Target, a subtilisin inhibitor-like protein from Nocardia: MTATWHRIISSSALLGLATAAAIATAGSAAAEPRDCVLDRSPTGATGFCPGGDGYFTVEADCIGVFVTRGGIGFGPYRQSSQRHAYAGPHPEMDATQTHPRAECNEFITGHFGIATDARLYETFR

Starting binder, a 120-residue nanobody: QLQLQESGPGLVKPSETLSLTCTVSGGSVDDWNYYWGWIRQPPGKGLEWIGHIYGFGNPLYNPSLENRVTISVDTSKNQFSLKLSSVTAADTAVYYCARGPPASFRDFHRGQGTLVTVSS

Backbone model:
Amino acid sequence: MTATWHRIISSSALLGLATAAAIATAGSAAAEPRDCVLDRSPTGATGFCPGGDGYFTVEADCIGVFVTRGGIGFGPYRQSSQRHAYAGPHPEMDATQTHPRAECNEFITGHFGIATDARLYETFR
Amino acid sequence: QLQLQESGPGLVKPSETLSLTCTVSGGSVDDWNYYWGWIRQPPGKGLEWIGHIYGFGNPLYNPSLENRVTISVDTSKNQFSLKLSSVTAADTAVYYCARGPPASFRDFHRGQGTLVTVSS
């Protein structure tokens, strides 16, 4: 139904595995994020890629109130995790470096909303 | 027709801040369906993504530059900007502003670019 774009299929397995692996990288030294999961909540999503290597991010589609330089607005907006994240085993890193979160309800940046969708994808190669 | 035009100084001294502005016409920086970003190409090297922002969202930066880079949006002027602090000769490059769809760094429209040289 309308849930055919369901979050599980579109977010972790397809983007993290399909976009980088077999086609573009014959002989490449860079590995891509693997074994990725996306943990969804009403206001956002948190990602984690325990396998592979490289960088990834999480994005959320949001709806709600946002405070801009010109005033208060209402409607759809997008948030990404505020930092890149590292894929692979990194026991020396904390969760802010390995578990990126896109947050629609983020007071410090003036965003007050809920998540309508989210996705995880490889970034910055 | 979307047009992106980079503007700013072409020469920056080492240790200072590189500052560029992208003026958008034929589109709107507050269109939430697109990211607005900066790319650079050092001489003889490939394209390097600096970072991007949605008009009403937070920025995301390249890990190698994140401590020195700021991208911001001015919706009233339909512009977005780049500031890169503490520059060195390694930051000499052609800088491009860009627009692209979510979750894609391959399907983007970029400006003509502006050469920024870091030199004494």
């Amino acid at each position: 139904m309308t849930a055919t774009w369901h979050r599980i299929i579109s977010s972790s397995a397809l983007l993290g595995l399909a976009t980088a692996a077999a086609i573009a990288t014959a002989g490449s030294a860079a590995a891509e994020p693997r074994d990725c999961v996306l943990d969804r909540s009403p206001t956002g999503a948190t990602g984690f890629c325990p396998g592979g290597d490289g960088y990834f991010t999480v994005e959320a589609d949001c709806i709600g109130v946002f405070v801009t330089r010109g005033g208060i607005g209402f409607g759809p907006y997008r948030q990404s995790s505020q930092r890149h994240a590292y894929a692979g085993p990194h026991p020396e890193m904390d969760a802010t470096q390995t578990h990126p979160r896109a947050e629609c309800n983020e007071f410090i940046t003036g965003h007050f909303g809920i998540a309508t969708d989210a996705r995880l994808y490889e970034t910055f190669r | 027709q979307l047009q992106l035009q980079e503007s700013g100084p072409g020469l920056v001294k080492p240790s200072e801040t590189l500052s560029l502005t992208c003026t958008v016409s034929g589109g709107s920086v507050d269109d939430w369906n697109y990211y607005w970003g900066w790319i650079r190409q050092p001489p003889g090297k490939g394209l390097e993504w600096i970072g991007h922002i949605y008009g009403f969202g937070n920025p995301l930066y390249n890990p190698s530059l994140e401590n020195r880079v700021t991208i911001s949006v001015d919706t009233s002027k339909n512009q977005f900007s780049l500031k890169l602090s503490s520059v060195t000769a390694a930051d000499t490059a052609v800088y491009y502003c860009a627009r692209g769809p979510p979750a894609s760094f391959r399907d983007f429209h970029r400006g003509q670019g502006t050469l920024v040289t870091v030199s004494s």

Residues are numbered sequentially along each chain, not by an antibody scheme. All structures and binding effects described here were computed, and none was measured.

The site lay across several target strands and their adjoining loops. The nanobody's Trp32 (CDR1), Tyr54 (CDR2) and Pro102 (CDR3) gathered around target Arg78, and Tyr54 also hydrogen-bonded to target Glu59. The rest of CDR2 stretched from target Phe66 and His111 to Arg83 and His84, while CDR3 covered target Tyr121 and Thr123. The framework took part too, with Trp49 against target Phe124 and Glu66 in a salt bridge with target Arg83. Each step was compared with the template, meaning the best design up to that point.

Step 1, p.Pro59Tyr in CDR2, ranked far lower than the starting template. The proline had only grazed target Ser80 and Gln82, and the variant could not be placed reliably. Proline restricts the backbone, so it may have shaped the loop in a way that a bulky tyrosine could not.

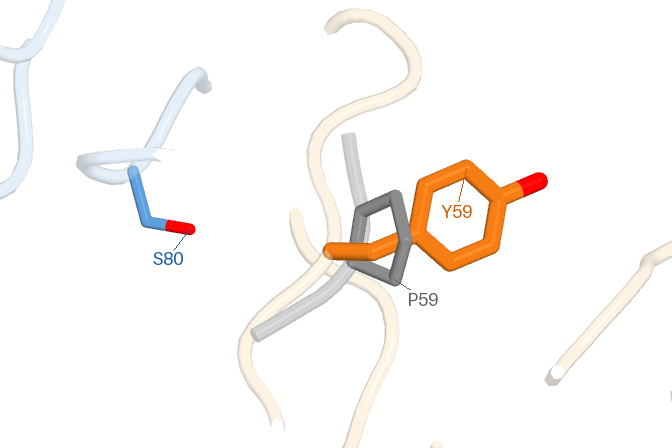
p.Pro59Tyr laid onto the template's pose near target Ser80, with the old side chain gray, the new one orange and the target blue. Here and below, any dashes link polar atoms that lie close in one sampled model; the text goes by what most predictions agree on, which may be fewer bonds.

Step 2, p.Leu60Asp + p.Arg106Tyr, was predicted to be strongly deleterious. Leu60 in CDR2 had rested against target Thr57, Arg83 and His84, whereas Arg106 in CDR3 had no consistent partner. No dependable binding mode emerged. Partly burying a carboxylate in place of leucine may have been costly, although the two substitutions were not separated.

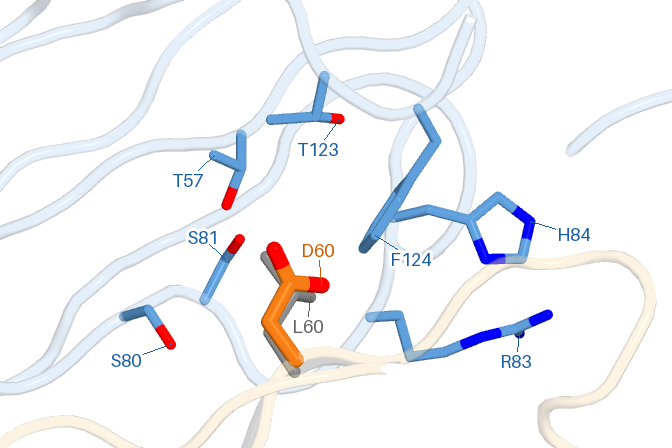
p.Leu60Asp overlaid on the template's pose, with target Thr57, Arg83 and His84.

Step 3, p.Asn33Asp in CDR1, ranked lower. The asparagine had brushed target Arg78, so an acid might have been expected to pair with it. The variant's placement was uncertain, however, and the contacts offered no explanation.

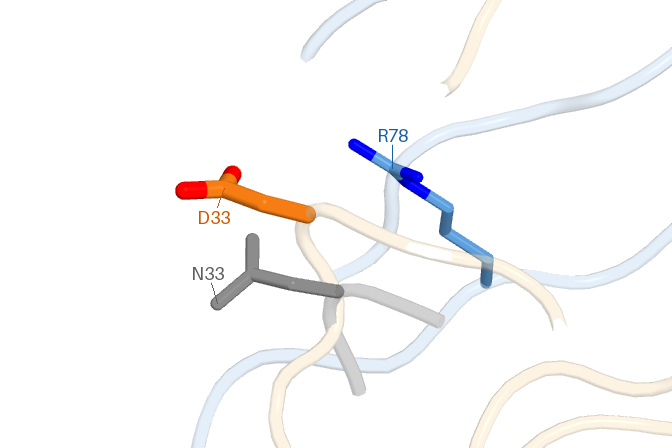
p.Asn33Asp beside target Arg78.

Step 4, p.Gly55Val in CDR2, was predicted to boost binding greatly and became the template. Glycine had made no lasting contact, and valine only skimmed target Thr68 and Gly70. The nanobody shifted, though: its Phe56 traded target Thr68 for Gly70, and its Phe105 gained target Phe124. A beta-branched residue allows fewer backbone conformations than glycine, so the benefit plausibly came from loop shape more than from direct packing.

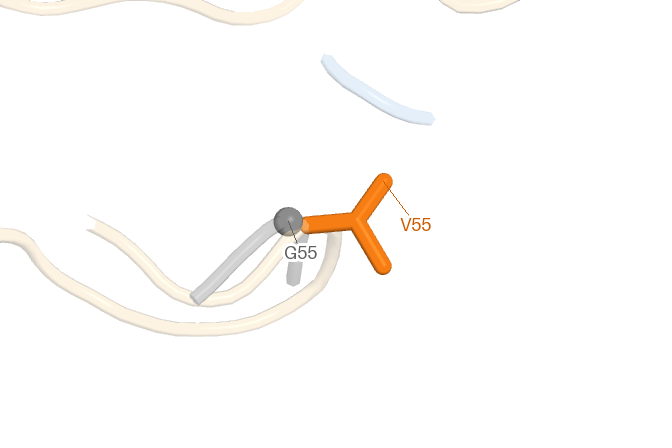
p.Gly55Val, with no target residue near enough to be drawn.

Step 5, p.Phe105Trp + p.Arg106Glu in CDR3, ranked far lower. In the template, Phe105 lay against target Tyr121, Thr123 and Phe124, and Arg106 against target Trp5. The variant had no trustworthy pose. The larger ring, the charge reversal or both could have been responsible.

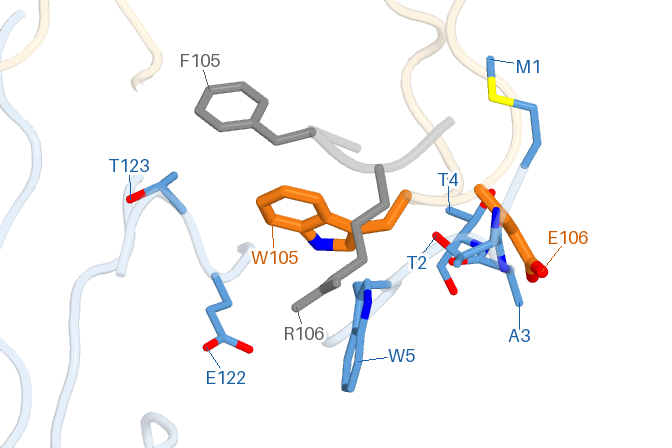
p.Phe105Trp + p.Arg106Glu superposed on the template's pose, near target Trp5, Glu122 and Thr123.

Step 6, p.Ala103Arg in CDR3, was predicted to diminish binding. Both side chains leaned on target Arg119 and Tyr121, so the extra length found no new partner. Bringing a positive charge close to the target's arginine was a possible cost.

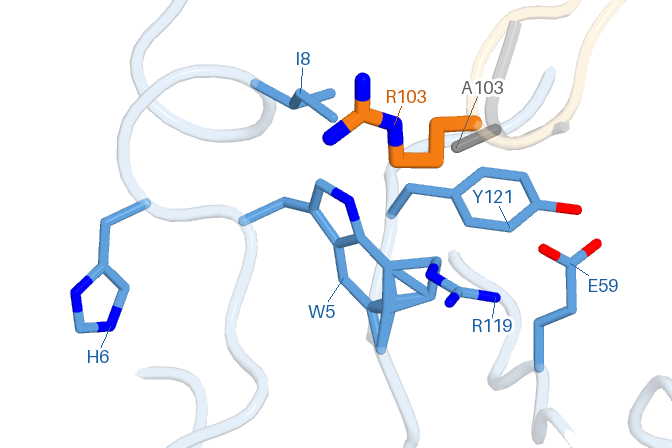
p.Ala103Arg with target Glu59, Arg119 and Tyr121.

Step 7, p.Phe56Ile in CDR2, ranked lower. Phenylalanine had contacted target Phe66, Gly70 and Gly71 and made a backbone hydrogen bond to target His111. Of these, isoleucine kept only Phe66, adding target Tyr77. As the pose moved, binder Asn58 gained hydrogen bonds to target Ser80 and Ser81, but binder Leu60 and Phe105 lost some packing. A flat ring seemed to seat this loop better than a branched chain.

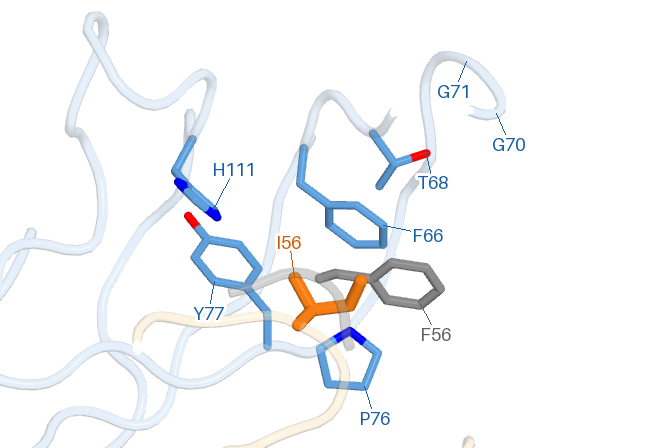
p.Phe56Ile among target Phe66, Tyr77 and His111.

Step 8, p.Gly57His in CDR2, was predicted to be strongly deleterious. Glycine had sat in light contact with target Arg78, Gln79 and His111, and the histidine variant found no convincing placement. There may have been no room for a ring, or the turn may have needed glycine's backbone angles.

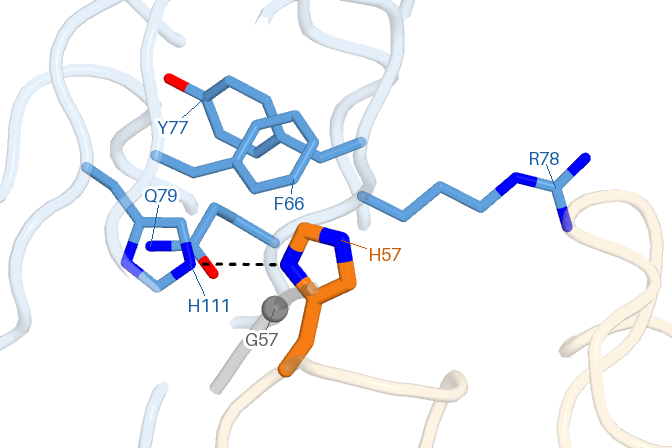
p.Gly57His near target Arg78, Gln79 and His111.

Step 9, p.Tyr34Val + p.Leu60Glu + p.Phe108His, ranked far lower. Tyr34 in CDR1 and Phe108 in CDR3 had only glancing contacts, with target Arg78 and Met1 respectively, and the new complex could not be modelled with confidence. As in step 2, an acid replaced Leu60, but removing two aromatics could also have unsettled the nanobody's own loops.

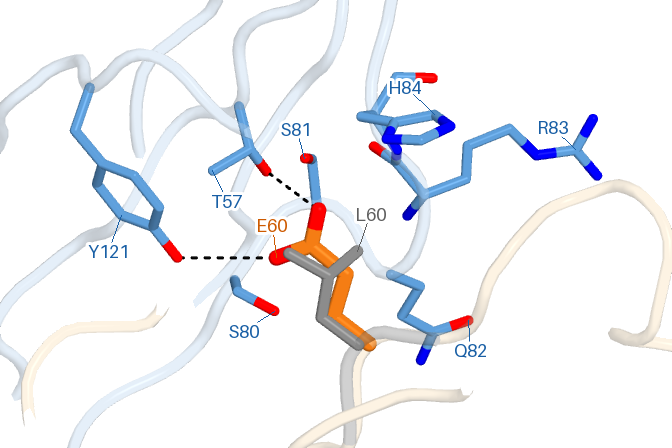
p.Leu60Glu with target Thr57, Arg83 and His84.

Step 10, p.Phe56His + p.Ser104Ile + p.Asp107Gly, was predicted to diminish binding. His56 kept target Phe66 and the backbone bond to target His111 but left target Gly70 and Gly71. In CDR3, position 104 swapped one marginal contact for another, and Gly107 gave up the aspartate's hydrogen bonds to target Thr4. The pose shifted and CDR3 lost packing on target Arg119 and Thr123, leaving no single substitution to blame.

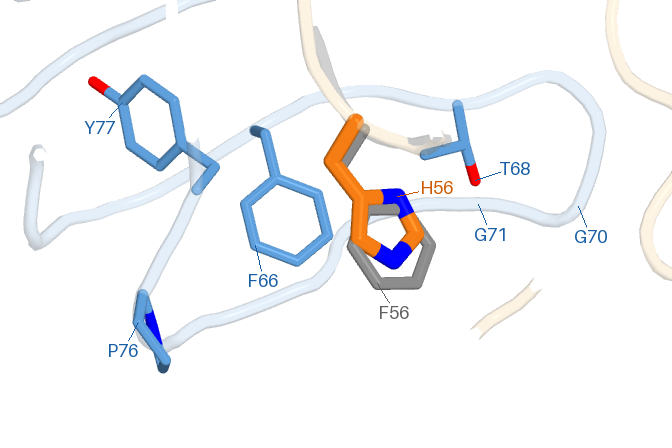
p.Phe56His beside target Phe66, Gly70 and Gly71.

Step 11, p.Ala103Gly + p.Phe105Met in CDR3, ranked higher, and both were carried forward. Gly103 exchanged alanine's packing for a backbone hydrogen bond to target Glu59, while Met105 held target Tyr121 and Thr123 but released Phe124. Binder Arg106 gained a salt bridge with target Glu122, and binder Tyr61 a main-chain hydrogen bond with target Gln82. Smaller, more pliable residues may together have let the loop settle closer.

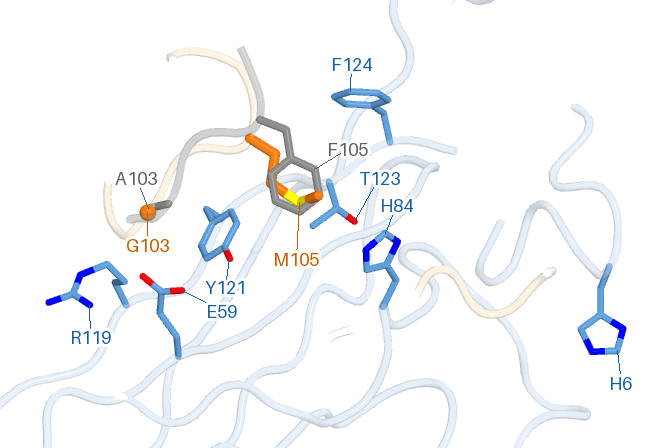
p.Ala103Gly + p.Phe105Met with target Glu59, Tyr121 and Thr123.

Step 12, p.Gly103Arg + p.Met105Leu, was predicted to be deleterious. Arg103 retained the backbone bond to target Glu59 and lay against target Arg119 and Tyr121, while Leu105 moved off target Tyr121 onto Phe124, keeping Thr123. The result echoed the possible charge repulsion of step 6, though leucine may have contributed.

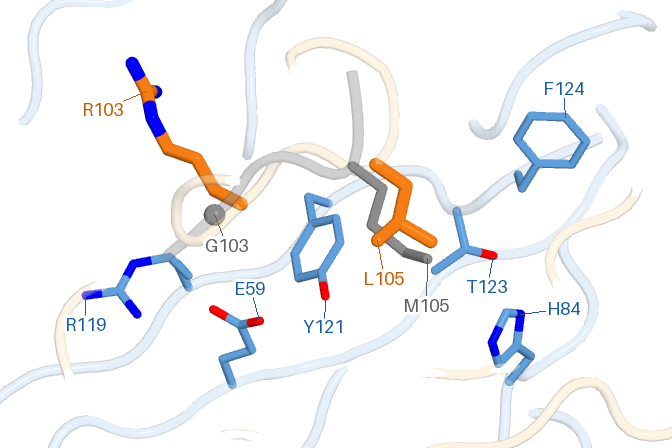
p.Gly103Arg + p.Met105Leu near target Arg119, Tyr121 and Phe124.

Step 13, p.Asn58Gln in CDR2, ranked lower. The backbone bond to target Gln79 survived, but the longer amide hydrogen-bonded to target Gln82 instead of the backbone of target Ser80. Binder Tyr61 also lost its main-chain bond to that glutamine. One extra methylene apparently disturbed the fit along this stretch.

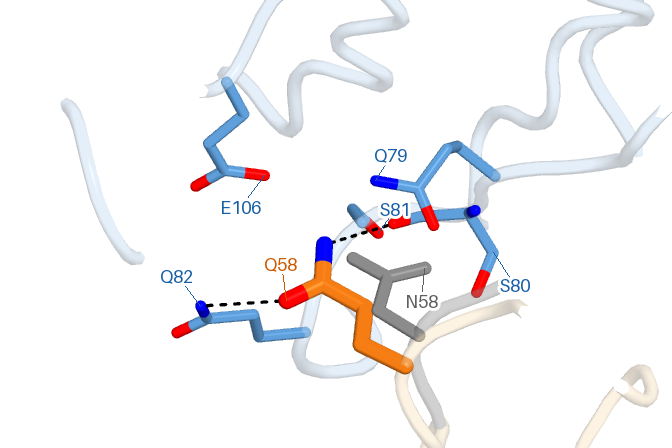
p.Asn58Gln alongside target Gln79, Ser80 and Gln82.

Step 14, p.Trp32Phe in CDR1, was predicted to be neutral, and the template kept tryptophan. The smaller ring retained target Pro76 and the backbone bond to target Arg78 but lost packing on target Tyr77 and Arg78. A new hydrogen bond from binder Asn33 to that arginine may have compensated.

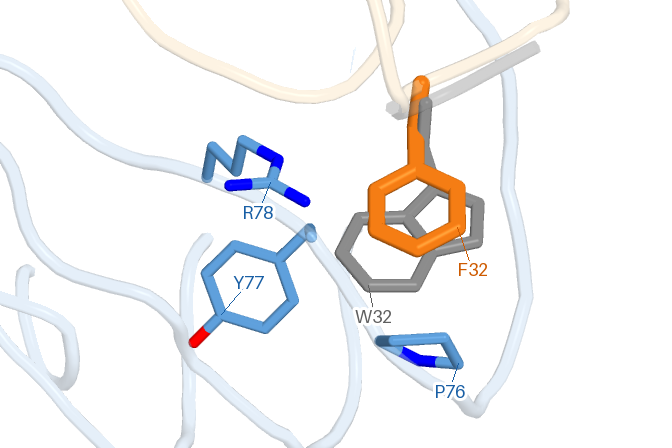
p.Trp32Phe with target Pro76, Tyr77 and Arg78.

Step 15, p.Phe56Tyr + p.Leu60Asn + p.Tyr61Leu in CDR2, was predicted to be beneficial and became the template. Tyr56 preserved the contacts with target Phe66 and His111, and Leu61 the main-chain bond with target Gln82. Where Leu60 had only packed, Asn60 hydrogen-bonded to target Ser81 and to the backbone of target Ser81 and Arg83. Binder Ile39, Met105 and Phe108 also closed around target Phe124. A neutral amide can both donate and accept hydrogen bonds, which suits exposed backbone, but its contribution was not isolated.

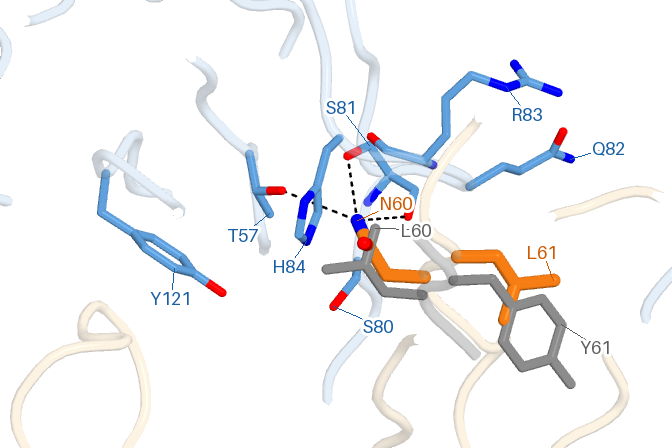
p.Leu60Asn + p.Tyr61Leu beside target Ser81, Gln82 and Arg83.

Step 16, p.Asn33Asp + p.Pro102Gln + p.Gly103Ala, ranked lower. Asp33 formed a salt bridge with target Arg78, Gln102 added a hydrogen bond to target Arg119, and Ala103 met target Arg119 and Tyr121 while still bonding to Glu59. These gains did not explain the drop. Desolvating polar groups or losing proline's rigidity might have outweighed them.

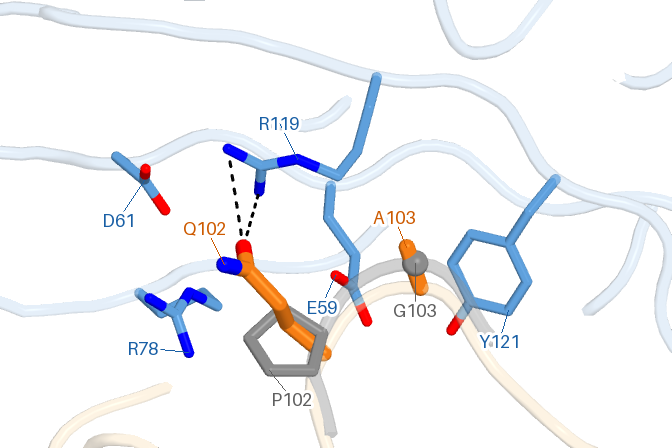
p.Pro102Gln + p.Gly103Ala with target Glu59, Arg78 and Arg119.

Step 17, p.Gly103Trp, was predicted to diminish binding. The backbone bond to target Glu59 disappeared, although binder His52 picked up a bond to that residue, and the indole scarcely reached target Arg119 and Tyr121. Its bulk probably held CDR3 away from the surface.

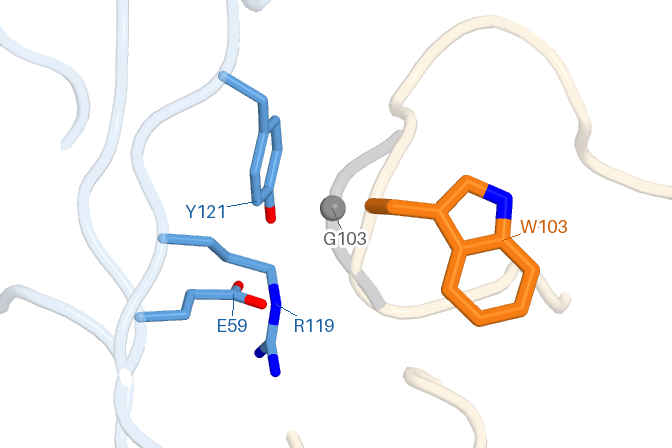
p.Gly103Trp near target Glu59, Arg119 and Tyr121.

The best design overall was the template from step 15, which ranked far higher than the start and had a confidently predicted interface. It carried p.Gly55Val + p.Phe56Tyr + p.Leu60Asn + p.Tyr61Leu + p.Ala103Gly + p.Phe105Met.

Its sequence: QLQLQESGPGLVKPSETLSLTCTVSGGSVDDWNYYWGWIRQPPGKGLEWIGHIYVYGNPNLNPSLENRVTISVDTSKNQFSLKLSSVTAADTAVYYCARGPPGSMRDFHRGQGTLVTVSS

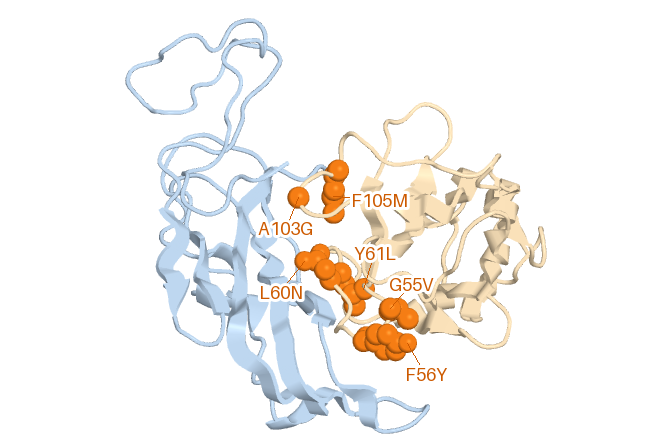
The whole final complex, with the target pale blue, the binder pale orange and side chains that differ from the start as orange spheres.

For this target, the predictions favored a CDR2 that hydrogen-bonded along target Gln79 to Arg83, using short neutral amides at binder positions 58 and 60 and the main chain at 61. They also favored valine at 55, the only substitution to rank higher on its own, phenylalanine or tyrosine at 56, and keeping Gly57 and Pro59. Around target Arg78, the best model placed binder Tyr54, Pro102 and an aromatic at 32, where tryptophan and phenylalanine ranked alike. In CDR3, the preferred pair was Gly103 by target Glu59 and Met105 over target Tyr121 and Thr123, with binder Arg106 reaching target Glu122. Binder Ile39, Leu47, Trp49 and Phe108 supplied a hydrophobic surface for target Phe124.

The predictions disfavored bulk at binder positions 57, 59 and 103, isoleucine at 56, a longer amide at 58 and aspartate at 33. Acids at 60 also looked worth avoiding, although they were only tried alongside other substitutions.